# Remodelling an antibody Fv against a Nif11 domain-containing protein

## The starting design and how it sits

The target is a Nif11 domain-containing protein from Desulfobacter, and the sequence used here may be only one domain of it. The binder is an antibody Fv, a heavy and a light variable domain. Residues are numbered sequentially along each chain as shown, not by an antibody scheme.

Target sequence: MTIQNAINFIRQAQHDNDFRSKLVKADTSQIRQEILDQNDLIFTPEEFEEAYSLTLFKCQHQENADALMAFRMWWIMLYRSPDSGVTSP

Starting binder: VH: QVQLVESGGGVVQPGRSLRLSCAASGFTFSKYIMHWVRQAPGKGLEWVALIFWSGKNKYYADSVKGRFTISRDNSKNTVYLQVNTLRAEDTALYYCARFRPPYPGQTGFAMAYWGQGTLVTVSS VL: QSVLTQPPSVSAAPGQMVTISCSGSSSNKDLRPVSWYQHLPGTAPKLLIYDNNKRPSGIPDRFSGSKSGTSVTLGITGLQTGDEADYYCGTKDPKKDQYVFGGGTKLTVL

The two are predicted to dock like this:
Amino acid sequence: MTIQNAINFIRQAQHDNDFRSKLVKADTSQIRQEILDQNDLIFTPEEFEEAYSLTLFKCQHQENADALMAFRMWWIMLYRSPDSGVTSP
Amino acid sequence: QVQLVESGGGVVQPGRSLRLSCAASGFTFSKYIMHWVRQAPGKGLEWVALIFWSGKNKYYADSVKGRFTISRDNSKNTVYLQVNTLRAEDTALYYCARFRPPYPGQTGFAMAYWGQGTLVTVSS
Amino acid sequence: QSVLTQPPSVSAAPGQMVTISCSGSSSNKDLRPVSWYQHLPGTAPKLLIYDNNKRPSGIPDRFSGSKSGTSVTLGITGLQTGDEADYYCGTKDPKKDQYVFGGGTKLTVL
Repeated sequence: MTIQNAINFIRQAQHDNDFRSKLVKADTSQIRQEILDQNDLIFTPEEFEEAYSLTLFKCQHQENADALMAFRMWWIMLYRSPDSGVTSP
Repeated sequence: QVQLVESGGGVVQPGRSLRLSCAASGFTFSKYIMHWVRQAPGKGLEWVALIFWSGKNKYYADSVKGRFTISRDNSKNTVYLQVNTLRAEDTALYYCARFRPPYPGQTGFAMAYWGQGTLVTVSS
Repeated sequence: QSVLTQPPSVSAAPGQMVTISCSGSSSNKDLRPVSWYQHLPGTAPKLLIYDNNKRPSGIPDRFSGSKSGTSVTLGITGLQTGDEADYYCGTKDPKKDQYVFGGGTKLTVL
């Protein structure tokens, strides 16, 4: 179930510029998690990596595989970004 | 150092079953896709199955679908192949192999490390 | 039908160069990344090349890979008698959730 949420996240965020913009504009990891929670996209980093590898394995065309790899790099860089300010949950 | 050691092969009659095991060491087993590959006498390599690190996502060659089941126990660093309804053409040396490249940016599913294999002979 | 096609055998003398082809079948223009495996009798297969042209650590640079369209080539220069082996290409099947190998190529070093 939670691997499926990561699959759904990849599908949505890869092709939805507005959704990606909301995730980038989040000041803290807690705010990003809340955005994901509101969209029923709860997953762990380990579940994301399996979902990524599974999605990659299912690609038929190399250009889609390359785009997916670029998307993973974007998400990892965003996920690992330091919080930009002090916020309380 | 990475080691993969297969076991559980033997001589069996058609229609019977075996459970093959592959014990892994020298790496964090729970982070890797694992494969089974076989080679029949006088034939080339044939990919059989793979399993993702959660154990939930599994894929099979057409030749073994419905008869073989791949599984893993991450607490024991072991991947399994349950081989059911064996046929003469399943006679082969069965290898365990590991994929997960050490570097991001790879889009292929290459098998970097292999065991020495376990022999299954199906004969009446 | 085989997804990957290899010649059944190739041969060359020590010190020479040989190439081994691996071609995708049919109309699939997006052959996924190809790996090459060396299989010496009595040993485990060994990864030589991954992602078409990349060498794992410990593989000498006389082994090389290249890709053109649906065809991938393994090149071996400075042939040695120890290079006599079976060579397999492998890739993710472009249409199925499966991995596949080519039929293999026997290299004889005369």

Nothing here has been measured in a laboratory: the structures are predicted, and each effect is called from how a structure prediction model rates the interface.

The modelled binding site runs along one target helix, from Glu49 to Lys58, through a short loop, Cys59 to His61, and onto the following helix, where Gln62, Ala65, Met69 and Arg72 lie. It is mixed in character. Glu49 and Glu50 make one end acidic, Leu54, Leu56 and Phe57 offer a greasy patch, and Lys58 adds a positive charge beside the loop.

The heavy chain covers much of the first helix. In its second CDR, Leu50 and Phe52 lie against the greasy patch, Trp53 sits over the acidic end, Ser54 and Asn57 hydrogen-bond to Glu50, and Tyr59 reaches Lys58. In its third CDR, Thr107 and Phe109 approach Leu56. The light chain holds the loop side: Asp30, Arg32 and Pro33 from the first CDR, Lys92 and Asp97 from the third. Each round below makes one replacement on the best design so far, the baseline.

## Heavy Thr107 to Ser

Heavy Thr107, in the third CDR, packs against target Leu56 and Met69 and hydrogen-bonds to Gln62. Serine keeps the hydroxyl but drops a methyl group.

The interface with the target after this replacement is predicted to be about as stable as before, and the baseline stays as it is. Ser107 keeps the hydrogen bond to Gln62 and the contact with Met69 but loses Leu56. The retained hydroxyl probably accounts for much of the similarity.

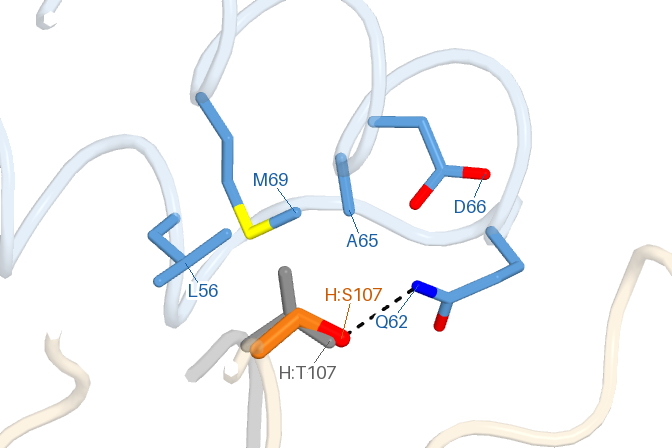
Close-up of heavy Thr107 to Ser, with the old side chain in gray, the new one in orange and target residues, including Leu56, Gln62 and Met69, in blue. In every panel, a dashed line is a polar contact in that particular model; a bond that most other predictions lack is treated as absent in the text.

## Heavy Phe52 to Val

Heavy Phe52, in the second CDR, spreads its ring over target Glu50, Ser53, Leu54 and Phe57. Valine is also hydrophobic, but much smaller and not aromatic.

Owing to this replacement, the complex is predicted to weaken, so Phe52 stays in the baseline. Val52 makes only a marginal contact with Glu50. The hydrogen bond from heavy Asn57 to Glu50 disappears as well, as does the one from light Arg32 to the backbone of Leu56. The likely reason is size: valine is too small to cover the patch that the phenylalanine ring fills.

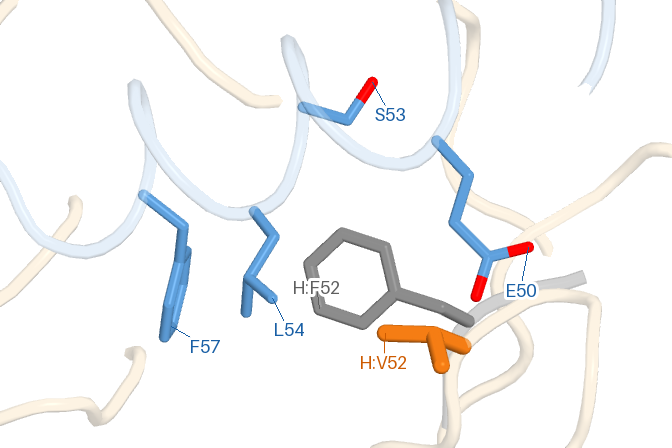
Close-up of heavy Phe52 to Val beside target Glu50, Ser53, Leu54 and Phe57.

## Light Arg32 to Tyr

Light Arg32, in the first CDR, uses its side chain to hydrogen-bond to the backbone of target Leu56 and Cys59 and to the side chain of Gln62. Tyrosine exchanges a long, charged group for an aromatic ring with a single hydroxyl.

Should this replacement be adopted, the target is predicted to be held far more weakly; the baseline keeps Arg32. Tyr32 rests against Cys59 and Gln60 but makes none of the former hydrogen bonds, and the neighbouring light Pro33 loses its contact with Gln62. Tyrosine probably cannot replace the several polar contacts that one arginine supplies.

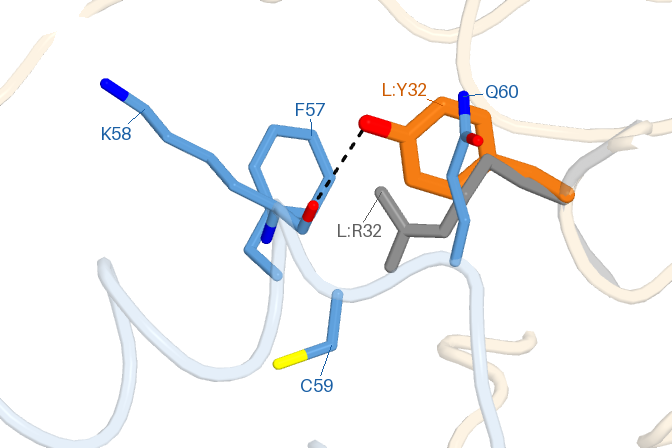
Close-up of light Arg32 to Tyr, with the old binder laid onto the new pose and target Phe57, Lys58, Cys59 and Gln60 drawn.

## Light Lys92 to Tyr

Light Lys92, in the third CDR, hydrogen-bonds to the backbone of target Phe57 and Cys59 while its chain lies along Phe57. Tyrosine removes the positive charge and brings in a ring.

For the Tyr92 variant, the interface with the target is predicted to be far worse, and Lys92 remains in the baseline. Tyr92 still packs on Phe57, but both backbone hydrogen bonds are gone. Light Pro94 gains contacts with Lys58, Cys59 and Gln60, while heavy Tyr59 loses its hydrogen bond to Lys58 and light Asp97 its contact with Phe57. Losing lysine's polar contacts is a plausible cause that the new packing does not offset.

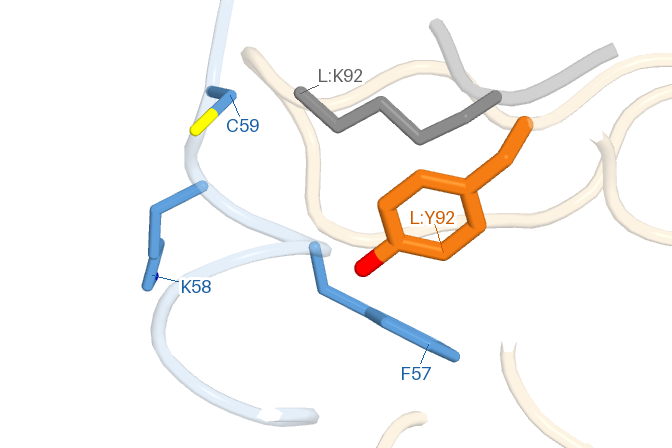
Close-up of light Lys92 to Tyr beside target Phe57, Lys58 and Cys59.

## Light Asp97 to Asn

Light Asp97, also in the third CDR, packs on target Phe57 and forms a salt bridge with Lys58. Asparagine has nearly the same shape without the negative charge.

The interface after this replacement is predicted to be roughly as stable as before, and the baseline is unchanged. Asn97 keeps its contact with Phe57 but not the salt bridge, and heavy Tyr59 loses its hydrogen bond to Lys58. Light Lys92 now packs on Lys58. The salt bridge seems to contribute little to the predicted result, perhaps because Phe57 remains covered.

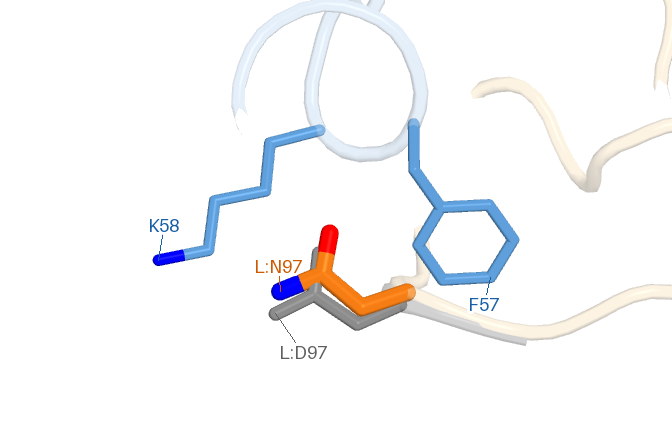
Close-up of light Asp97 to Asn beside target Phe57 and Lys58.

## Heavy Pro102 to Leu

Heavy Pro102 lies in the third CDR and makes no steady contact with the target. Leucine offers a longer, more flexible hydrophobic side chain.

Owing to this replacement, the complex is predicted to strengthen, and Leu102 enters the baseline. Its side chain packs on target Ser53 and Leu56, and its backbone hydrogen-bonds to Arg72. Light Lys92 also gains a contact with Lys58. Some contacts are given up: heavy Tyr59 and light Asp97 leave Phe57, and heavy Thr107 leaves Leu56. The gain plausibly comes from placing a greasy side chain against Leu56 where there was no contact before.

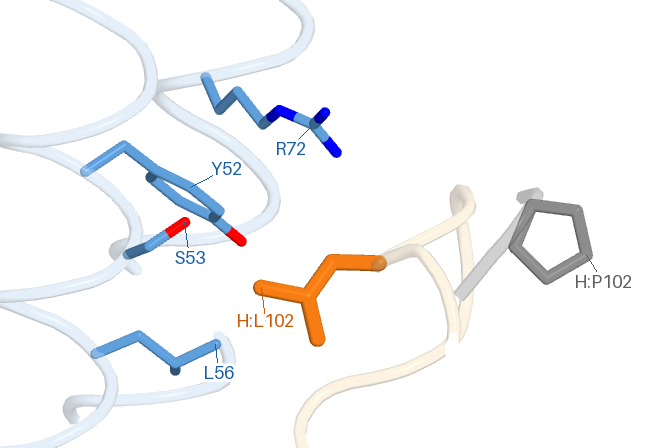
Close-up of heavy Pro102 to Leu, with the old binder laid onto the new pose and target Tyr52, Ser53, Leu56 and Arg72 drawn.

## Light Arg32 to Lys

This round returns to light Arg32, which in the new baseline hydrogen-bonds to the backbone of target Cys59 and to Gln62. Lysine preserves the positive charge but has a simpler end group.

Should this replacement be adopted, the target is predicted to be held more weakly, and Arg32 is kept. Lys32 hydrogen-bonds to the backbone of Cys59, Gln60 and His61, yet loses Gln62. Elsewhere, light Lys92 loses its hydrogen bond to the Cys59 backbone and its contact with Lys58, and heavy Thr107 leaves Ala65, although heavy Tyr59 gains packing on Phe57 and Lys58. Charge alone appears insufficient; the lost bond to Gln62, also missing with tyrosine, may matter.

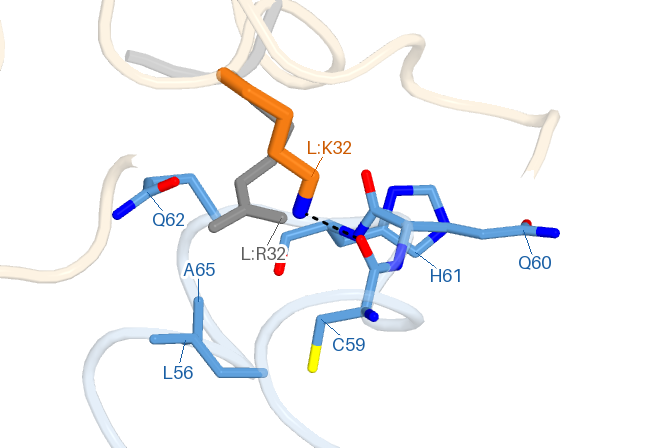
Close-up of light Arg32 to Lys beside target Cys59, Gln60, His61 and Gln62.

## Heavy Trp53 to Gln

Heavy Trp53, in the second CDR, packs on target Glu49, Glu50 and Ser53 and hydrogen-bonds to Glu50. Glutamine is smaller, polar and uncharged.

For the Gln53 variant, the interface with the target is predicted to be better, and it becomes the new baseline, carrying Leu102 and Gln53 together. Gln53 itself touches less, packing only on Glu50, while heavy Leu102 gains a contact with Tyr52. Contact number therefore does not explain the gain. One possibility is that a polar side chain suits this acidic surface better than a large aromatic one.

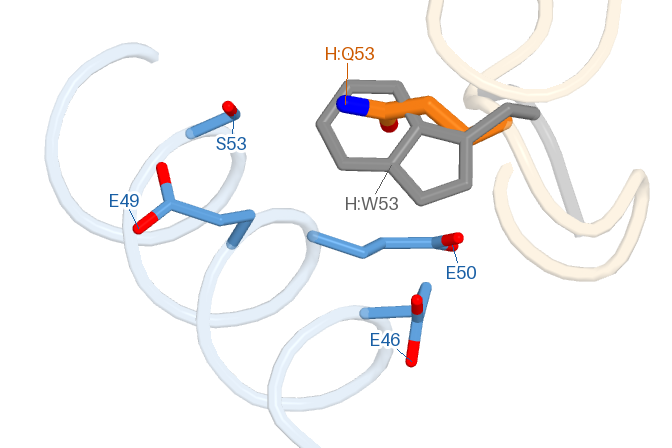
Close-up of heavy Trp53 to Gln beside target Glu49, Glu50 and Ser53.

## Heavy Thr107 to Leu

Heavy Thr107 now hydrogen-bonds to target Gln62 and packs on Ala65 and Met69. Leucine is larger and has no hydroxyl.

The interface after this replacement is predicted to be about as stable as before, so Thr107 stays. Leu107 packs on Leu56, Cys59, His61, Gln62 and Ala65, and the backbone of heavy Gly105 now hydrogen-bonds to Gln62. Heavy Leu102 loses Tyr52, and Tyr59 loses Leu54. Added greasy contact may simply balance the lost polar one.

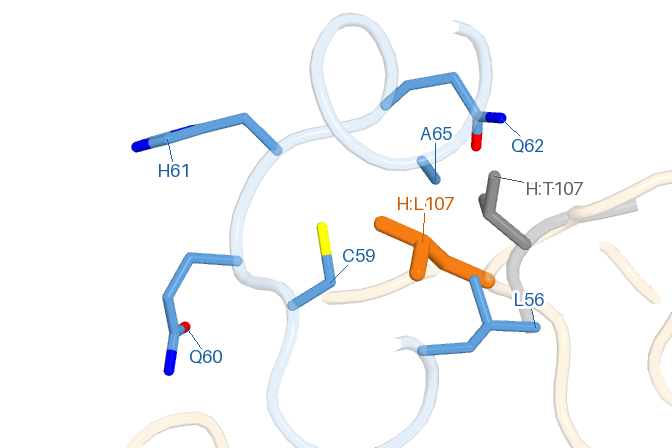
Close-up of heavy Thr107 to Leu, with the old binder laid onto the new pose and target Leu56, Cys59, His61, Gln62 and Ala65 among the residues drawn.

## Light Pro94 to Val

Light Pro94, in the third CDR, comes only marginally near target Gln60. Valine is another small hydrophobic residue.

Despite this replacement, the complex is predicted to stay much as it was, and the baseline stands. Val94 has the same marginal contact, which fits a position at the edge of the interface.

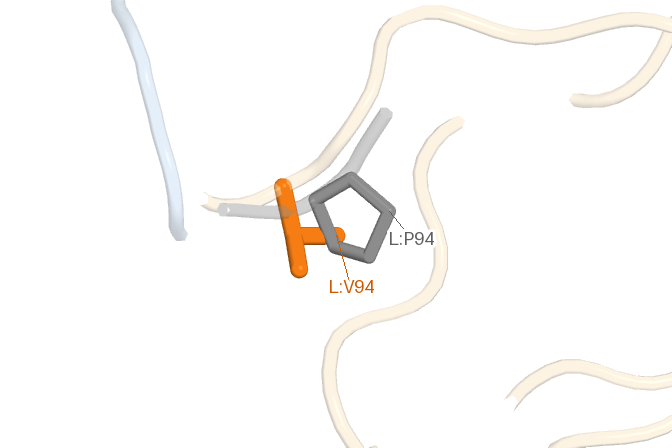
Close-up of light Pro94 to Val, with no target residue near enough to be drawn.

## Light Asp97 to Val

Light Asp97 packs on target Lys58 and forms a salt bridge with it. Valine replaces the charge with a small greasy group.

Should this replacement be adopted, the target is predicted to be held about equally tightly, and Asp97 remains. Val97 packs on Phe57 and Lys58. Heavy Tyr59 loses its hydrogen bond to Lys58 and heavy Leu102 its contact with Tyr52, while heavy Phe99 gains Phe57. Contact with Phe57 may make up for the missing charge pair.

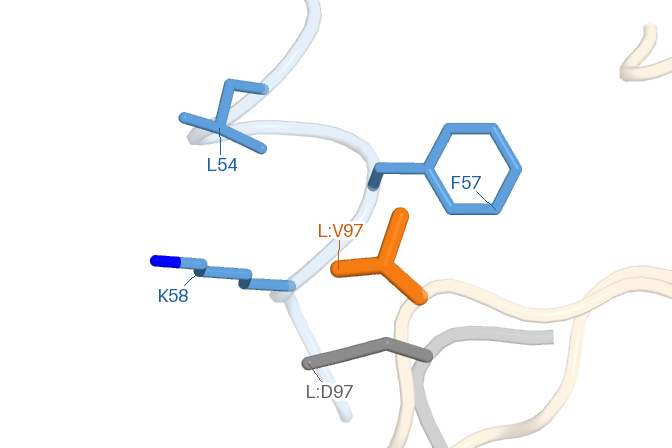
Close-up of light Asp97 to Val beside target Leu54, Phe57 and Lys58.

## Heavy Asn57 to Asp

Heavy Asn57, in the second CDR, hydrogen-bonds to target Glu50 and packs on Leu54. Aspartate is similar in size but negatively charged.

For the Asp57 variant, the interface is predicted to be no different to any clear degree, and Asn57 is retained. Asp57 still packs on Leu54 but places a negative charge close to that of Glu50. Such a pairing would normally be unfavourable, and the contacts do not show why it goes unpenalised.

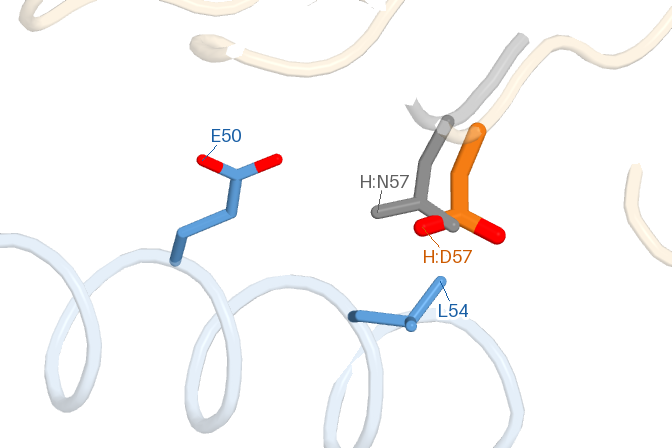
Close-up of heavy Asn57 to Asp beside target Glu50 and Leu54.

## Heavy Tyr59 to Glu

Heavy Tyr59, at the end of the second-CDR contacts, packs on target Leu54 and hydrogen-bonds to Lys58. Glutamate trades the ring for a negative charge.

The interface after this replacement is predicted to be about as stable as before, and Tyr59 stays. Glu59 forms a salt bridge with Lys58 but no longer packs on Leu54. One favourable interaction has probably been exchanged for another.

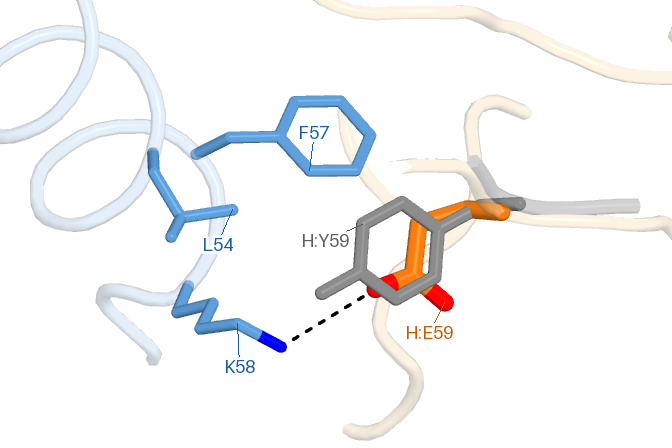
Close-up of heavy Tyr59 to Glu beside target Leu54, Phe57 and Lys58.

## Light Pro33 to Val

Light Pro33, next to Arg32 in the first CDR, packs on target Gln62. Valine is similarly small and hydrophobic.

With this replacement, the complex is predicted to remain about as strong as before, and the baseline is kept. Val33 has only a slight contact with Gln62, and heavy Leu102 loses its backbone hydrogen bond to Arg72. Light Arg32 gains packing on His61. The Pro33 contact is probably a minor one.

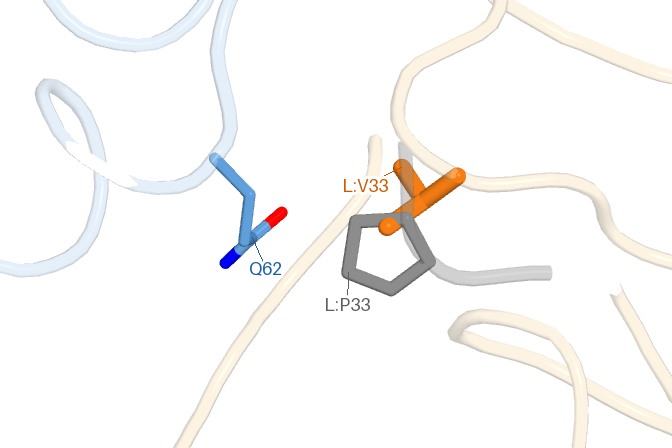
Close-up of light Pro33 to Val beside target Gln62.

## Heavy Tyr103 to Asp

Heavy Tyr103 follows Leu102 in the third CDR and only grazes target Arg72. Aspartate is smaller and could, in principle, attract that positive charge.

Should this replacement be adopted, the target is predicted to be held about as tightly as before, and Tyr103 stays. Asp103 makes no steady contact, so no charge pair with Arg72 appears, and the backbone bond from Leu102 to Arg72 is lost. Heavy Thr107 regains Leu56 and heavy Tyr59 regains Phe57, which may even things out.

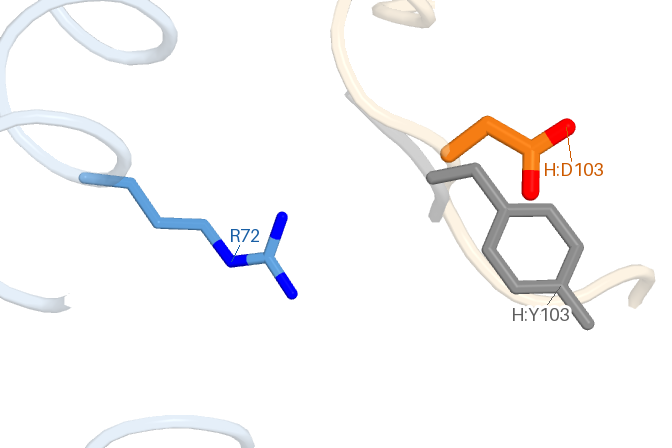
Close-up of heavy Tyr103 to Asp beside target Arg72.

## Light Asp97 to Tyr

Light Asp97, with its salt bridge to target Lys58, is replaced once more, this time by a large aromatic residue.

For the Tyr97 variant, the interface is predicted to perform about the same, and the baseline keeps Asp97. Tyr97 packs on both Phe57 and Lys58. As with valine, packing may stand in for the charge.

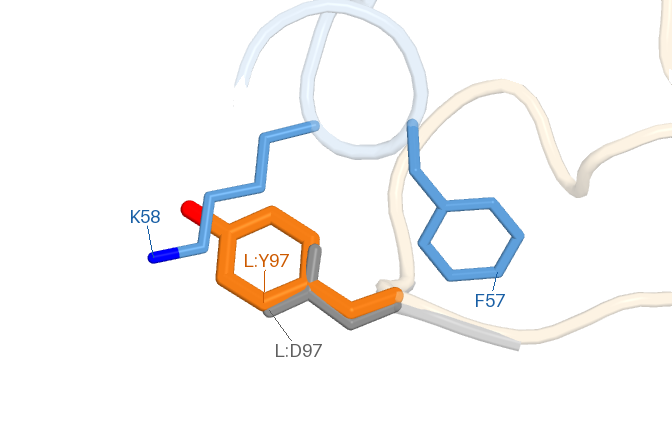
Close-up of light Asp97 to Tyr beside target Phe57 and Lys58.

## Heavy Tyr59 to Val

Heavy Tyr59 again starts with its packing on target Leu54 and its hydrogen bond to Lys58. Valine can offer only a small hydrophobic surface.

The interface after this replacement is predicted to be about as stable as before, and the baseline is unchanged. Val59 packs on Phe57 instead, while light Asp97 loses its salt bridge with Lys58. Since glutamate also serves here, the position seems to tolerate quite different side chains.

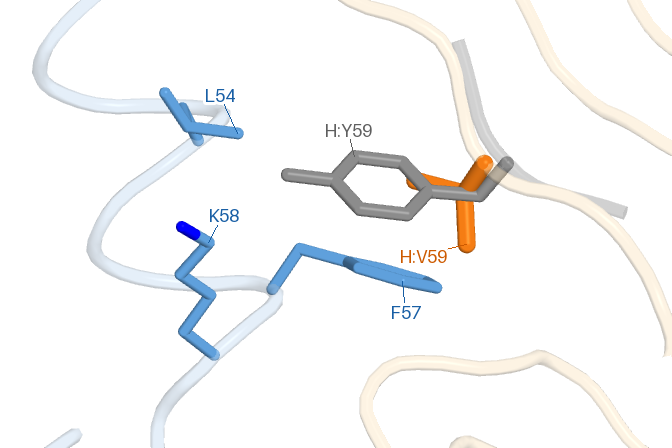
Close-up of heavy Tyr59 to Val beside target Leu54, Phe57 and Lys58.

## The final design

The best design carries two replacements, heavy Pro102 to Leu and heavy Trp53 to Gln. It is predicted to be far better than the starting design, with a confidently modelled interface.

Final binder: VH: QVQLVESGGGVVQPGRSLRLSCAASGFTFSKYIMHWVRQAPGKGLEWVALIFQSGKNKYYADSVKGRFTISRDNSKNTVYLQVNTLRAEDTALYYCARFRPLYPGQTGFAMAYWGQGTLVTVSS VL: QSVLTQPPSVSAAPGQMVTISCSGSSSNKDLRPVSWYQHLPGTAPKLLIYDNNKRPSGIPDRFSGSKSGTSVTLGITGLQTGDEADYYCGTKDPKKDQYVFGGGTKLTVL

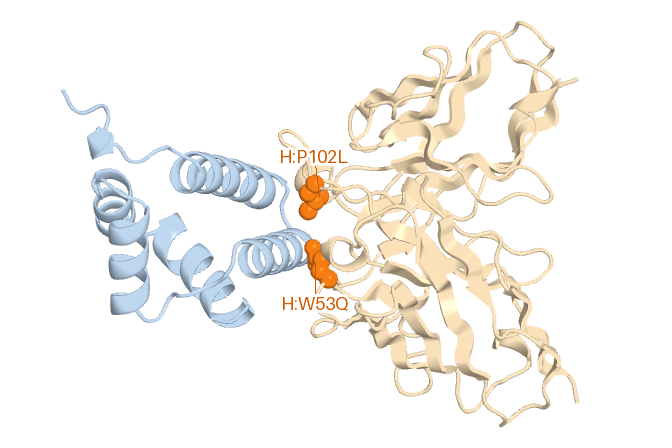
The whole final complex, with the target in pale blue, the binder in pale orange and the side chains that differ from the start as orange spheres.

## What this target wants from a binder

The predictions favor a large aromatic side chain at heavy position 52, over target Leu54 and Phe57; valine there is predicted to weaken the complex. They also favor a greasy side chain at heavy 102, where leucine reaches Tyr52, Ser53 and Leu56. Over the acidic end of the helix, at heavy 53, they favor polar glutamine over bulky tryptophan, though the contacts leave the reason uncertain.

On the light chain, arginine is favored at position 32, where it reaches both the loop backbone and Gln62. Lysine is predicted to be worse and tyrosine far worse, so neither charge nor an aromatic ring alone is enough. Lysine is favored over tyrosine at position 92, although that comparison was made only in the starting design. In the final model Lys92 packs on Phe57 and Lys58 without its earlier backbone hydrogen bonds, so their exact share is unclear.

Other positions look tolerant. Light 97 accepts asparagine, valine or tyrosine in place of aspartate, so its salt bridge with Lys58 appears dispensable. Heavy 59 accepts glutamate or valine, and heavy 107 accepts serine or leucine. The single replacements tried at heavy 57 and 103 and at light 33 and 94 also change little.

What the predictions advise against is shrinking heavy Phe52 or giving up light Arg32 or Lys92. They also caution against judging a replacement by its contacts alone: glutamine at heavy 53 touches less than tryptophan, yet is predicted to be better.